The target is a bacterial DUF1540 domain-containing protein.

Target sequence: MASAMPVISSCEVSSCFYNAGKMCHAPAINVGSEHAACDAFMSDGKGRHSARKDVGLVGACHIEECRFNDDMTCAAASIVVLGHGGHADCGTYQHR

Starting binder: QSKAERAFKLLEKLNKQFKKSKLSRYIKQLYLSADLIRKKYKKVSEKEKVYFVYNAFKSIERIYISKGYFSSSEAKIFSKYKKEIEKIVNQ

Predicted structure:
């Protein structure tokens, strides 16, 4: 069965534990709150990064205003994550 | 029972108890995603499964704080389960 979870094709937030080489390696992230925030940002305070090799996926998204939102999932082919003032936000958002 | 299973069950309980919430559709999709991750993806560690659930609870919290979506009783139940997932993370 194919998953409806698109890949995260890049992420600018290099301080995140899951970011290696501008790629996200969390198993999945969720996108929510007022500014389409990635819920998975994490730093261990030691500069270490995940050894996971698989590219991260998008699980759920609460941003109903996004044209790609399909019943709390993301129908985009992939997403990018951008850094904004210490936040990691979905940069693929498009108003419906 | 493993930490990941305990964490997943907290999200499962939340999904069952919040079917009438304004966040019910988001909580359901979070639950479905967590279930997929734990069942279908073999390279996901115990710790990563726990953090997915923990991050889901934090995501829900950010939304309900900004939007006021929970009733007083829903907020109390959510807070109880969030404290439980925090304990699992810190063990």

All structures here are computed, and each change in binding reflects how a prediction rates that variant's interface, with nothing measured.

## Design 1: S33D, E48S, A56G

There is reason to expect that S33D, E48S and A56G make binding much weaker. The variant has no reliable pose. In the starting baseline, Ser33 rests against the target's Gly59, and Glu48 forms a salt bridge with its Arg52. Burying a charged aspartate and removing that bridge could both hurt, while glycine may loosen helix 3.

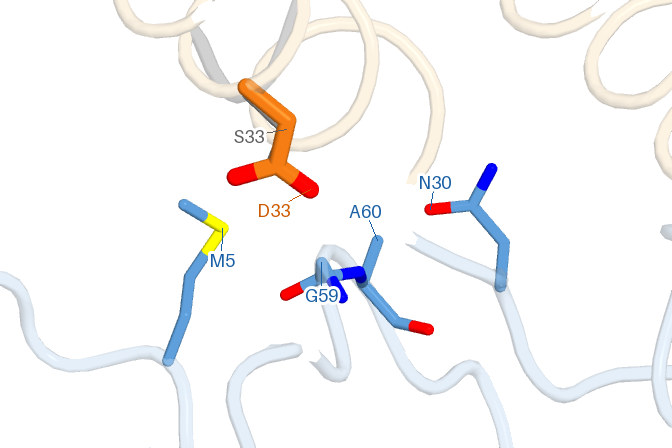
S33D laid onto the earlier pose near target Gly59 and Ala60, with the old side chain gray, the new one orange and target residues blue. In every panel, a dashed line is a polar contact in that particular model; only those that persist from model to model count as bonds in the text.

## Design 2: Y41I, V44F, R62H

Taken together, Y41I, V44F and R62H weaken predicted affinity. Tyr41, in a binder loop, packs against the target's Met5 and Leu57, which the shorter isoleucine only grazes. Phe44 adds contact with target Arg52, but perhaps too little to compensate. Binder position 62 stays marginal.

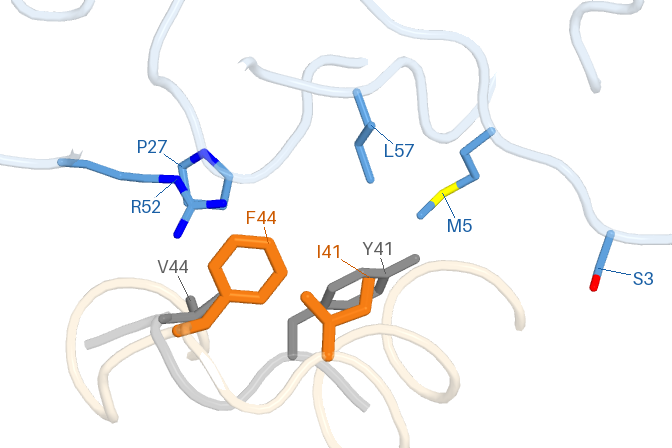
Y41I and V44F near target Met5, Pro27, Arg52 and Leu57.

## Design 3: K43W, E48L, Y51L

Once K43W, E48L and Y51L are introduced, predicted binding is about the same, so the baseline stays. Trp43 trades a backbone hydrogen bond to target Arg52 for packing on Asp54. Leu48 gives up the salt bridge but lies against the target's Tyr18, Pro27 and His49, while Leu51 moves from Met42 to Phe17. New packing may offset the lost polar contacts.

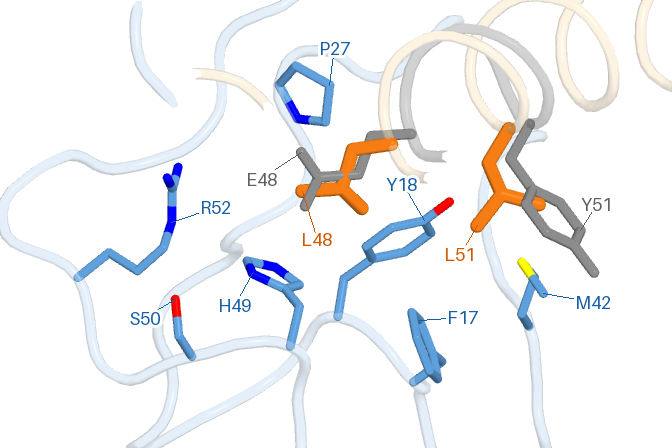
E48L and Y51L near target Phe17, Tyr18, Pro27 and Met42.

## Design 4: R25I, Y26I, I37F

With R25I, Y26I and I37F, predicted binding deteriorates sharply, and no dependable pose emerges. In the baseline's helix 2, Arg25 pairs with the target's Glu64 and Asp71, and Tyr26 covers its Ala60, Cys61, His62 and Met72. Isoleucine offers neither charge nor a flat ring. Phe37 also adds bulk where Ile37 meets target Ala28.

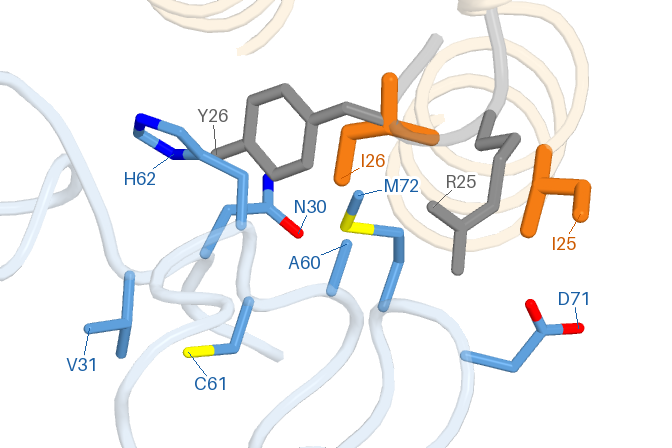
Y26I and R25I near target Ala60, His62, Asp71 and Met72.

## Design 5: L23S, Y26F, I63G

The predicted outcome of L23S, Y26F and I63G is a loss of binding. Phe26 keeps the tyrosine's packing partners. Leu23 and Ile63, however, both lean on the target's His62, and their small replacements largely leave it. That lost cover is the likelier cause.

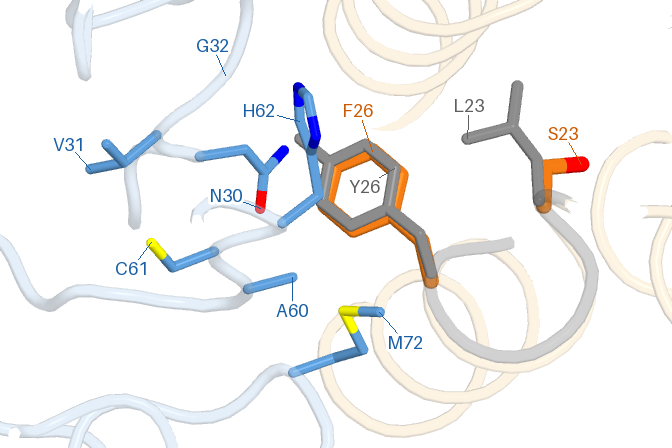
Y26F and L23S near target Ala60, Cys61, His62 and Met72.

## Design 6: Y26F, L30I, E61K

We can expect Y26F, L30I and E61K to make binding stronger, and all three enter the baseline. The contacts do not explain the gain. Phe26 packs as tyrosine did, Ile30 touches the target's Asn30 and Ala60 more lightly than leucine, and binder position 61 has no lasting contact either way.

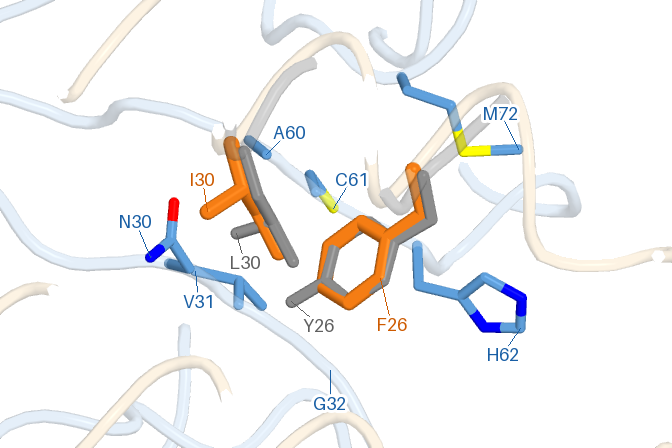
Y26F and L30I near target Asn30, Ala60, His62 and Met72.

## Design 7: F26N, Q29I, I63N

Combining F26N, Q29I and I63N greatly weakens predicted affinity, and the binder shifts. Of the ring's target partners, Asn26 retains only Met72. Ile29 cannot make glutamine's hydrogen bond to the backbone of target Gly59. Asn63 gains one to the backbone of target Ser33, apparently a poor exchange.

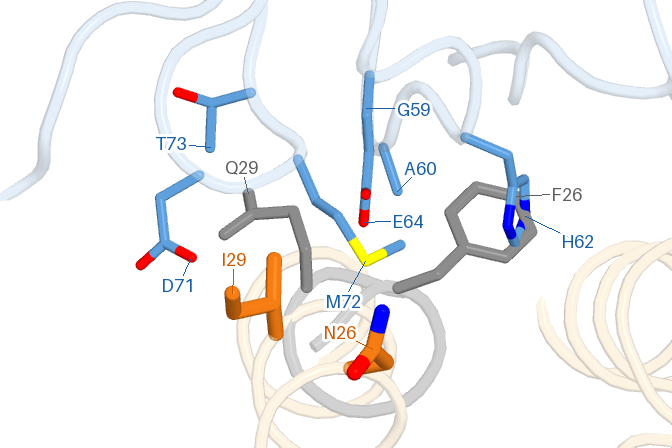
Q29I and F26N near target Gly59, Ala60, Asp71 and Met72.

## Design 8: R25M, F26I, Y69F

Once R25M, F26I and Y69F are in place, the binder is predicted to hold far more weakly. Met25 still touches the target's Met72 but loses the salt bridges to Glu64 and Asp71. Ile26 reaches the same residues as the ring, though its branched shape may fit them less well. Phe69 loses a faint contact with target His62.

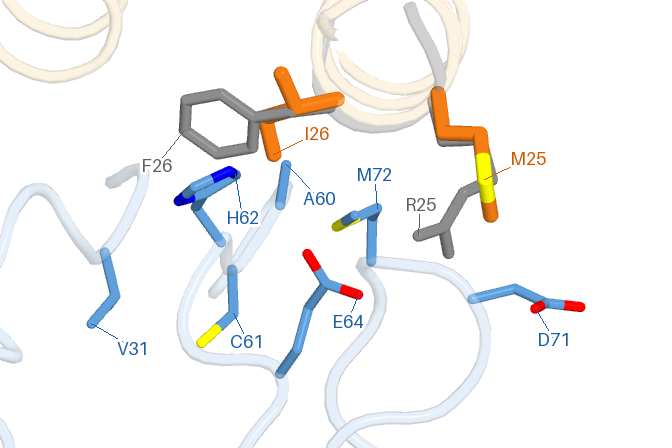
F26I and R25M near target His62, Glu64, Asp71 and Met72.

## Design 9: L23V, R25W, F26I

For L23V, R25W and F26I, modelled binding falls far below the baseline, without a trustworthy pose. Valine shortens the side chain facing target His62, and tryptophan removes a positive charge beside two target acids. Ile26 again accompanies a large loss, though always alongside a replacement of Arg25.

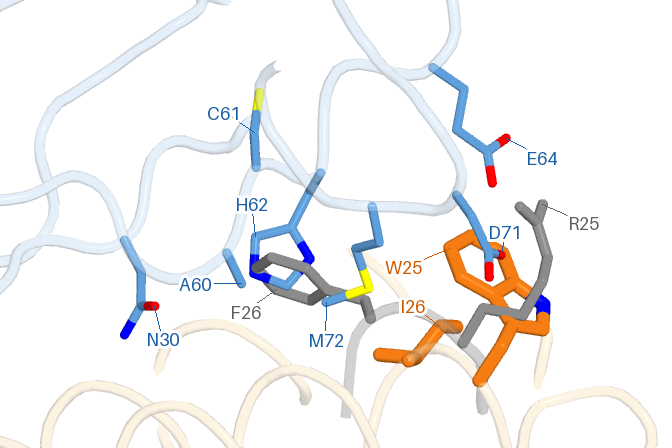
F26I and R25W near target His62, Glu64, Asp71 and Met72.

## Design 10: I30F, E48I, I63F

The computed outcome of I30F, E48I and I63F is a large loss of binding, with no convincing pose. In the baseline, Ile30 grazes the target's Asn30 and Ala60, Glu48 rests on its Pro27, and Ile63 meets its Gly32 and His62. Crowding by an added ring is possible, but no single replacement can be blamed.

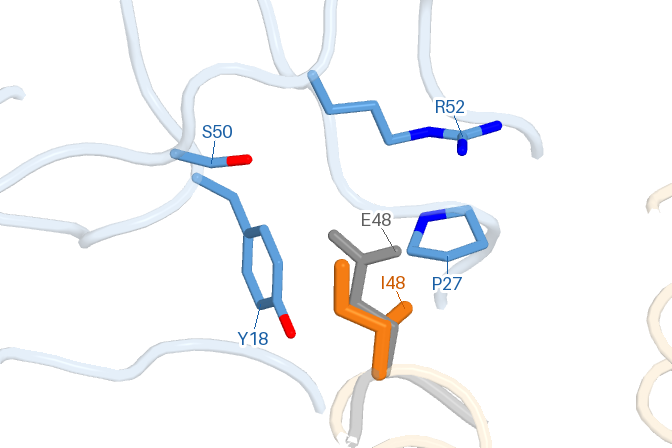
E48I laid onto the earlier pose near target Tyr18, Pro27 and Arg52.

## Design 11: E48L, F52Y, N55F

There is reason to expect that E48L, F52Y and N55F make binding much weaker. Tyr52 keeps its place on the target's Ala28 and Asn30 and adds a hydrogen bond to the latter. Phe55 leaves target Asp39 for Ala40 and Met42. Since Leu48 was tolerated in design 3, suspicion falls on the other two.

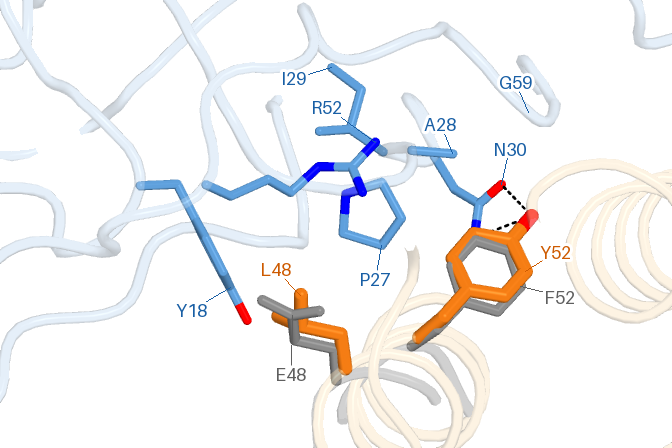
E48L and F52Y near target Tyr18, Pro27, Ala28 and Asn30.

## Design 12: S33I, V44I, A56M

Together, S33I, V44I and A56M sharply reduce predicted affinity. Ile33 presses more fully on the target's Met5, Gly59 and Ala60, Ile44 stays on Pro27, and Met56 only brushes Asn30. Meanwhile, binder Tyr41, Lys43 and Glu48 each lose a contact, suggesting that the added bulk displaces neighbors.

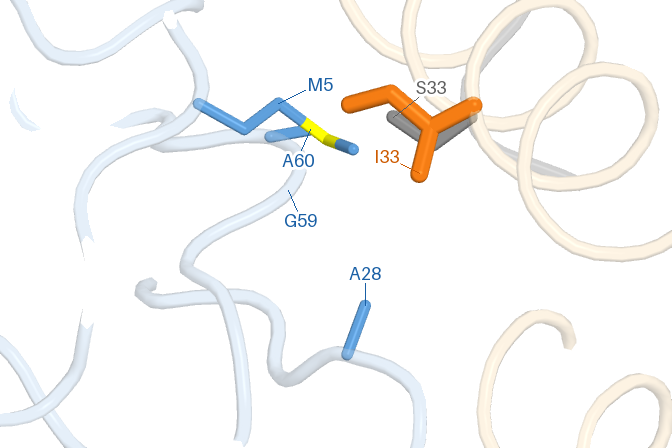
S33I near target Met5, Gly59 and Ala60.

## Design 13: I30W, F52Y, Y69S

Once I30W, F52Y and Y69S are introduced, predicted binding becomes far weaker. Trp30 reaches the target's Asn30 and Asp39, Tyr52 again hydrogen bonds to Asn30, and Ser69 loses a light touch on His62. The contacts give no clear cause, although burying a large indole or a hydroxyl beside Asn30 may be costly.

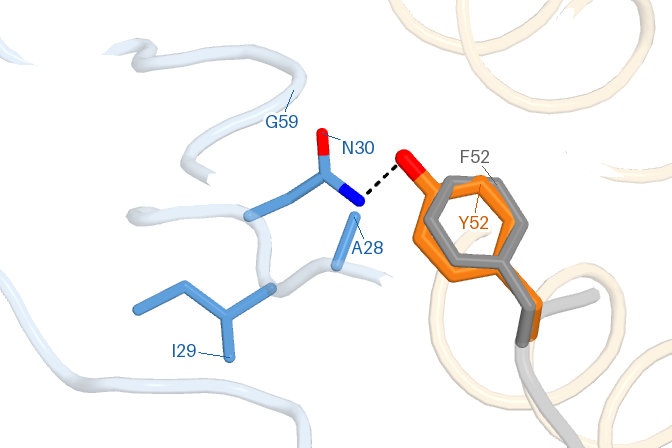
F52Y near target Ala28 and Asn30.

## Design 14: R25K, S59G, I63F

With R25K, S59G and I63F, predicted binding improves, making this the new baseline. Lys25 keeps its packing on target Met72 but drops the salt bridges, so these seem dispensable here. Phe63 leaves the target's His62 and spreads over its Gly32, Ser33, Ala37 and Asp39, while binder Phe26 gains target Asn30 and Val31.

Gly59, one helical turn from Phe63, may make room for the ring. I63F fared badly in design 10 with serine there, but its companion replacements also differed.

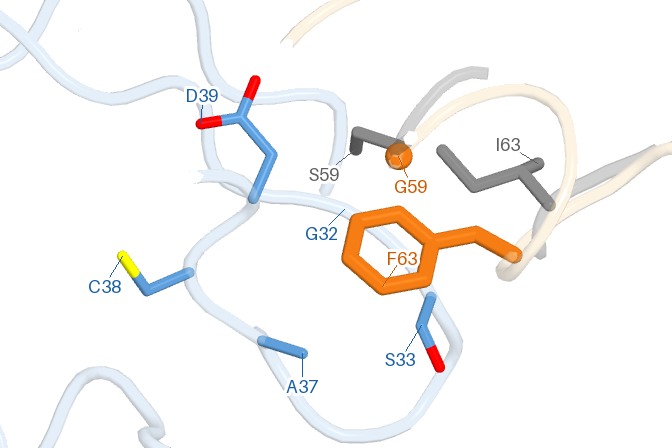
I63F and S59G, with the old binder laid onto the new pose, near target Gly32, Ser33, Ala37 and Asp39.

## Design 15: S33T, N55Y, A56Y

The predicted outcome of S33T, N55Y and A56Y is no real change in binding, and they are not kept. Thr33 sits on target Gly59 as serine did. Both tyrosines hydrogen bond to the backbone of target Ala28, but Asn55's bond to target Tyr18 disappears, as does some packing elsewhere. Gains and losses appear to cancel.

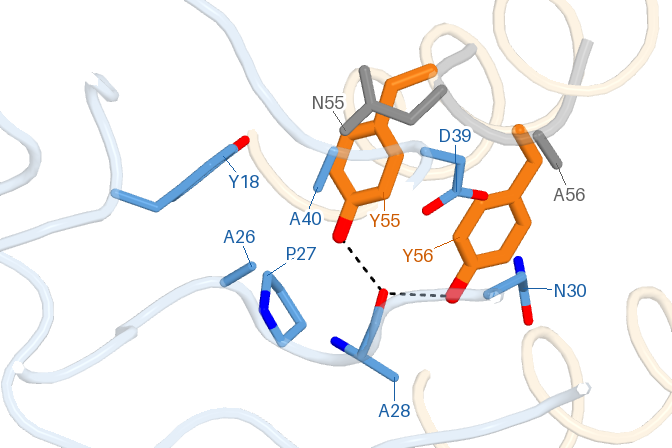
N55Y and A56Y near target Tyr18, Ala28, Asn30 and Asp39.

## Design 16: I37L, K67D, Y69V

We can expect I37L, K67D and Y69V to leave binding about as strong, so the baseline stands. Leu37 fits more closely against the target's Met5 and Ala28. Asp67 loses the salt bridge to target Glu34, and Val69 leaves His62. Either these loop contacts matter little or the leucine compensates.

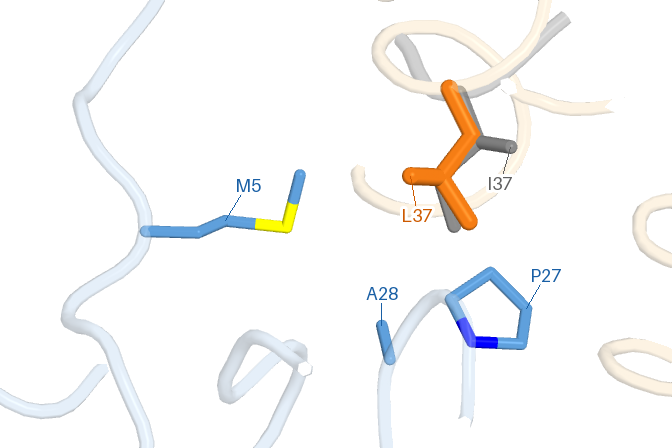
I37L near target Met5, Pro27 and Ala28.

## Design 17: L23A, I30L, E48K

As a set, L23A, I30L and E48K greatly weaken predicted affinity. Lys48 swaps the salt bridge with target Arg52 for one with Asp54 and adds hydrogen bonds. However, Ala23 no longer reaches target His62, and although Leu30 adds target Ala60, binder Phe26 loses Asn30 and Val31. That lost packing may outweigh the new polar contacts.

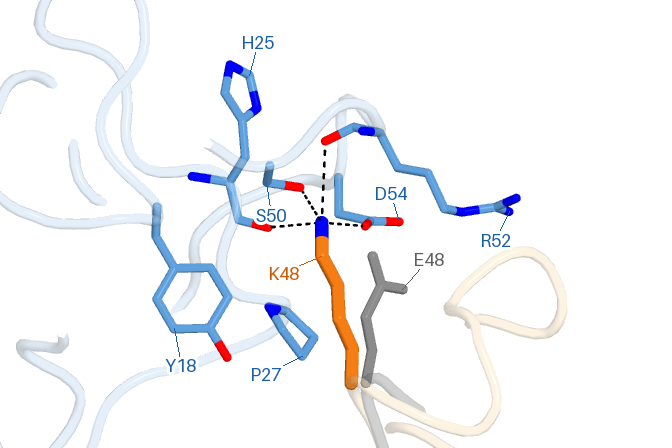
E48K near target Tyr18, Ser50, Arg52 and Asp54.

## What the predictions favor

The best binder is design 14, which carries R25K, Y26F, L30I, S59G, E61K and I63F.

Final sequence: QSKAERAFKLLEKLNKQFKKSKLSKFIKQIYLSADLIRKKYKKVSEKEKVYFVYNAFKGIKRFYISKGYFSSSEAKIFSKYKKEIEKIVNQ

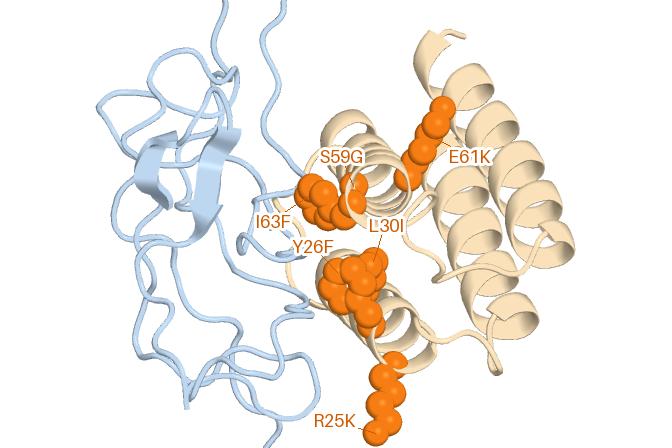
The whole final complex, with the target pale blue, the binder pale orange and side chains that differ from the start as orange spheres.

The target presents loops, and the predictions favor covering them with flat, nonpolar side chains. On the binder, that means Phe26 over target Ala60 to His62, Phe52 over target Ala28 and Asn30, and Phe63 over target Gly32 and Ala37, with a small neighbor at 59. Binder Leu23 on target His62 and Tyr41 on target Met5 and Leu57 are also worth keeping.

Binder position 30 appears to suit isoleucine, and 33 a small, neutral residue. Among the polar contacts, binder Glu48 pairs with target Arg52 and Asn55 with target Tyr18, though both can be traded in some combinations.

The predictions discourage losing the ring at binder position 26, shrinking Leu23, putting a ring at 30 or adding a hydroxyl at 52. Extra hydrogen bonds often accompany weaker predicted binding, so they are a poor guide alone. Because every replacement came with others, all these preferences remain inferences.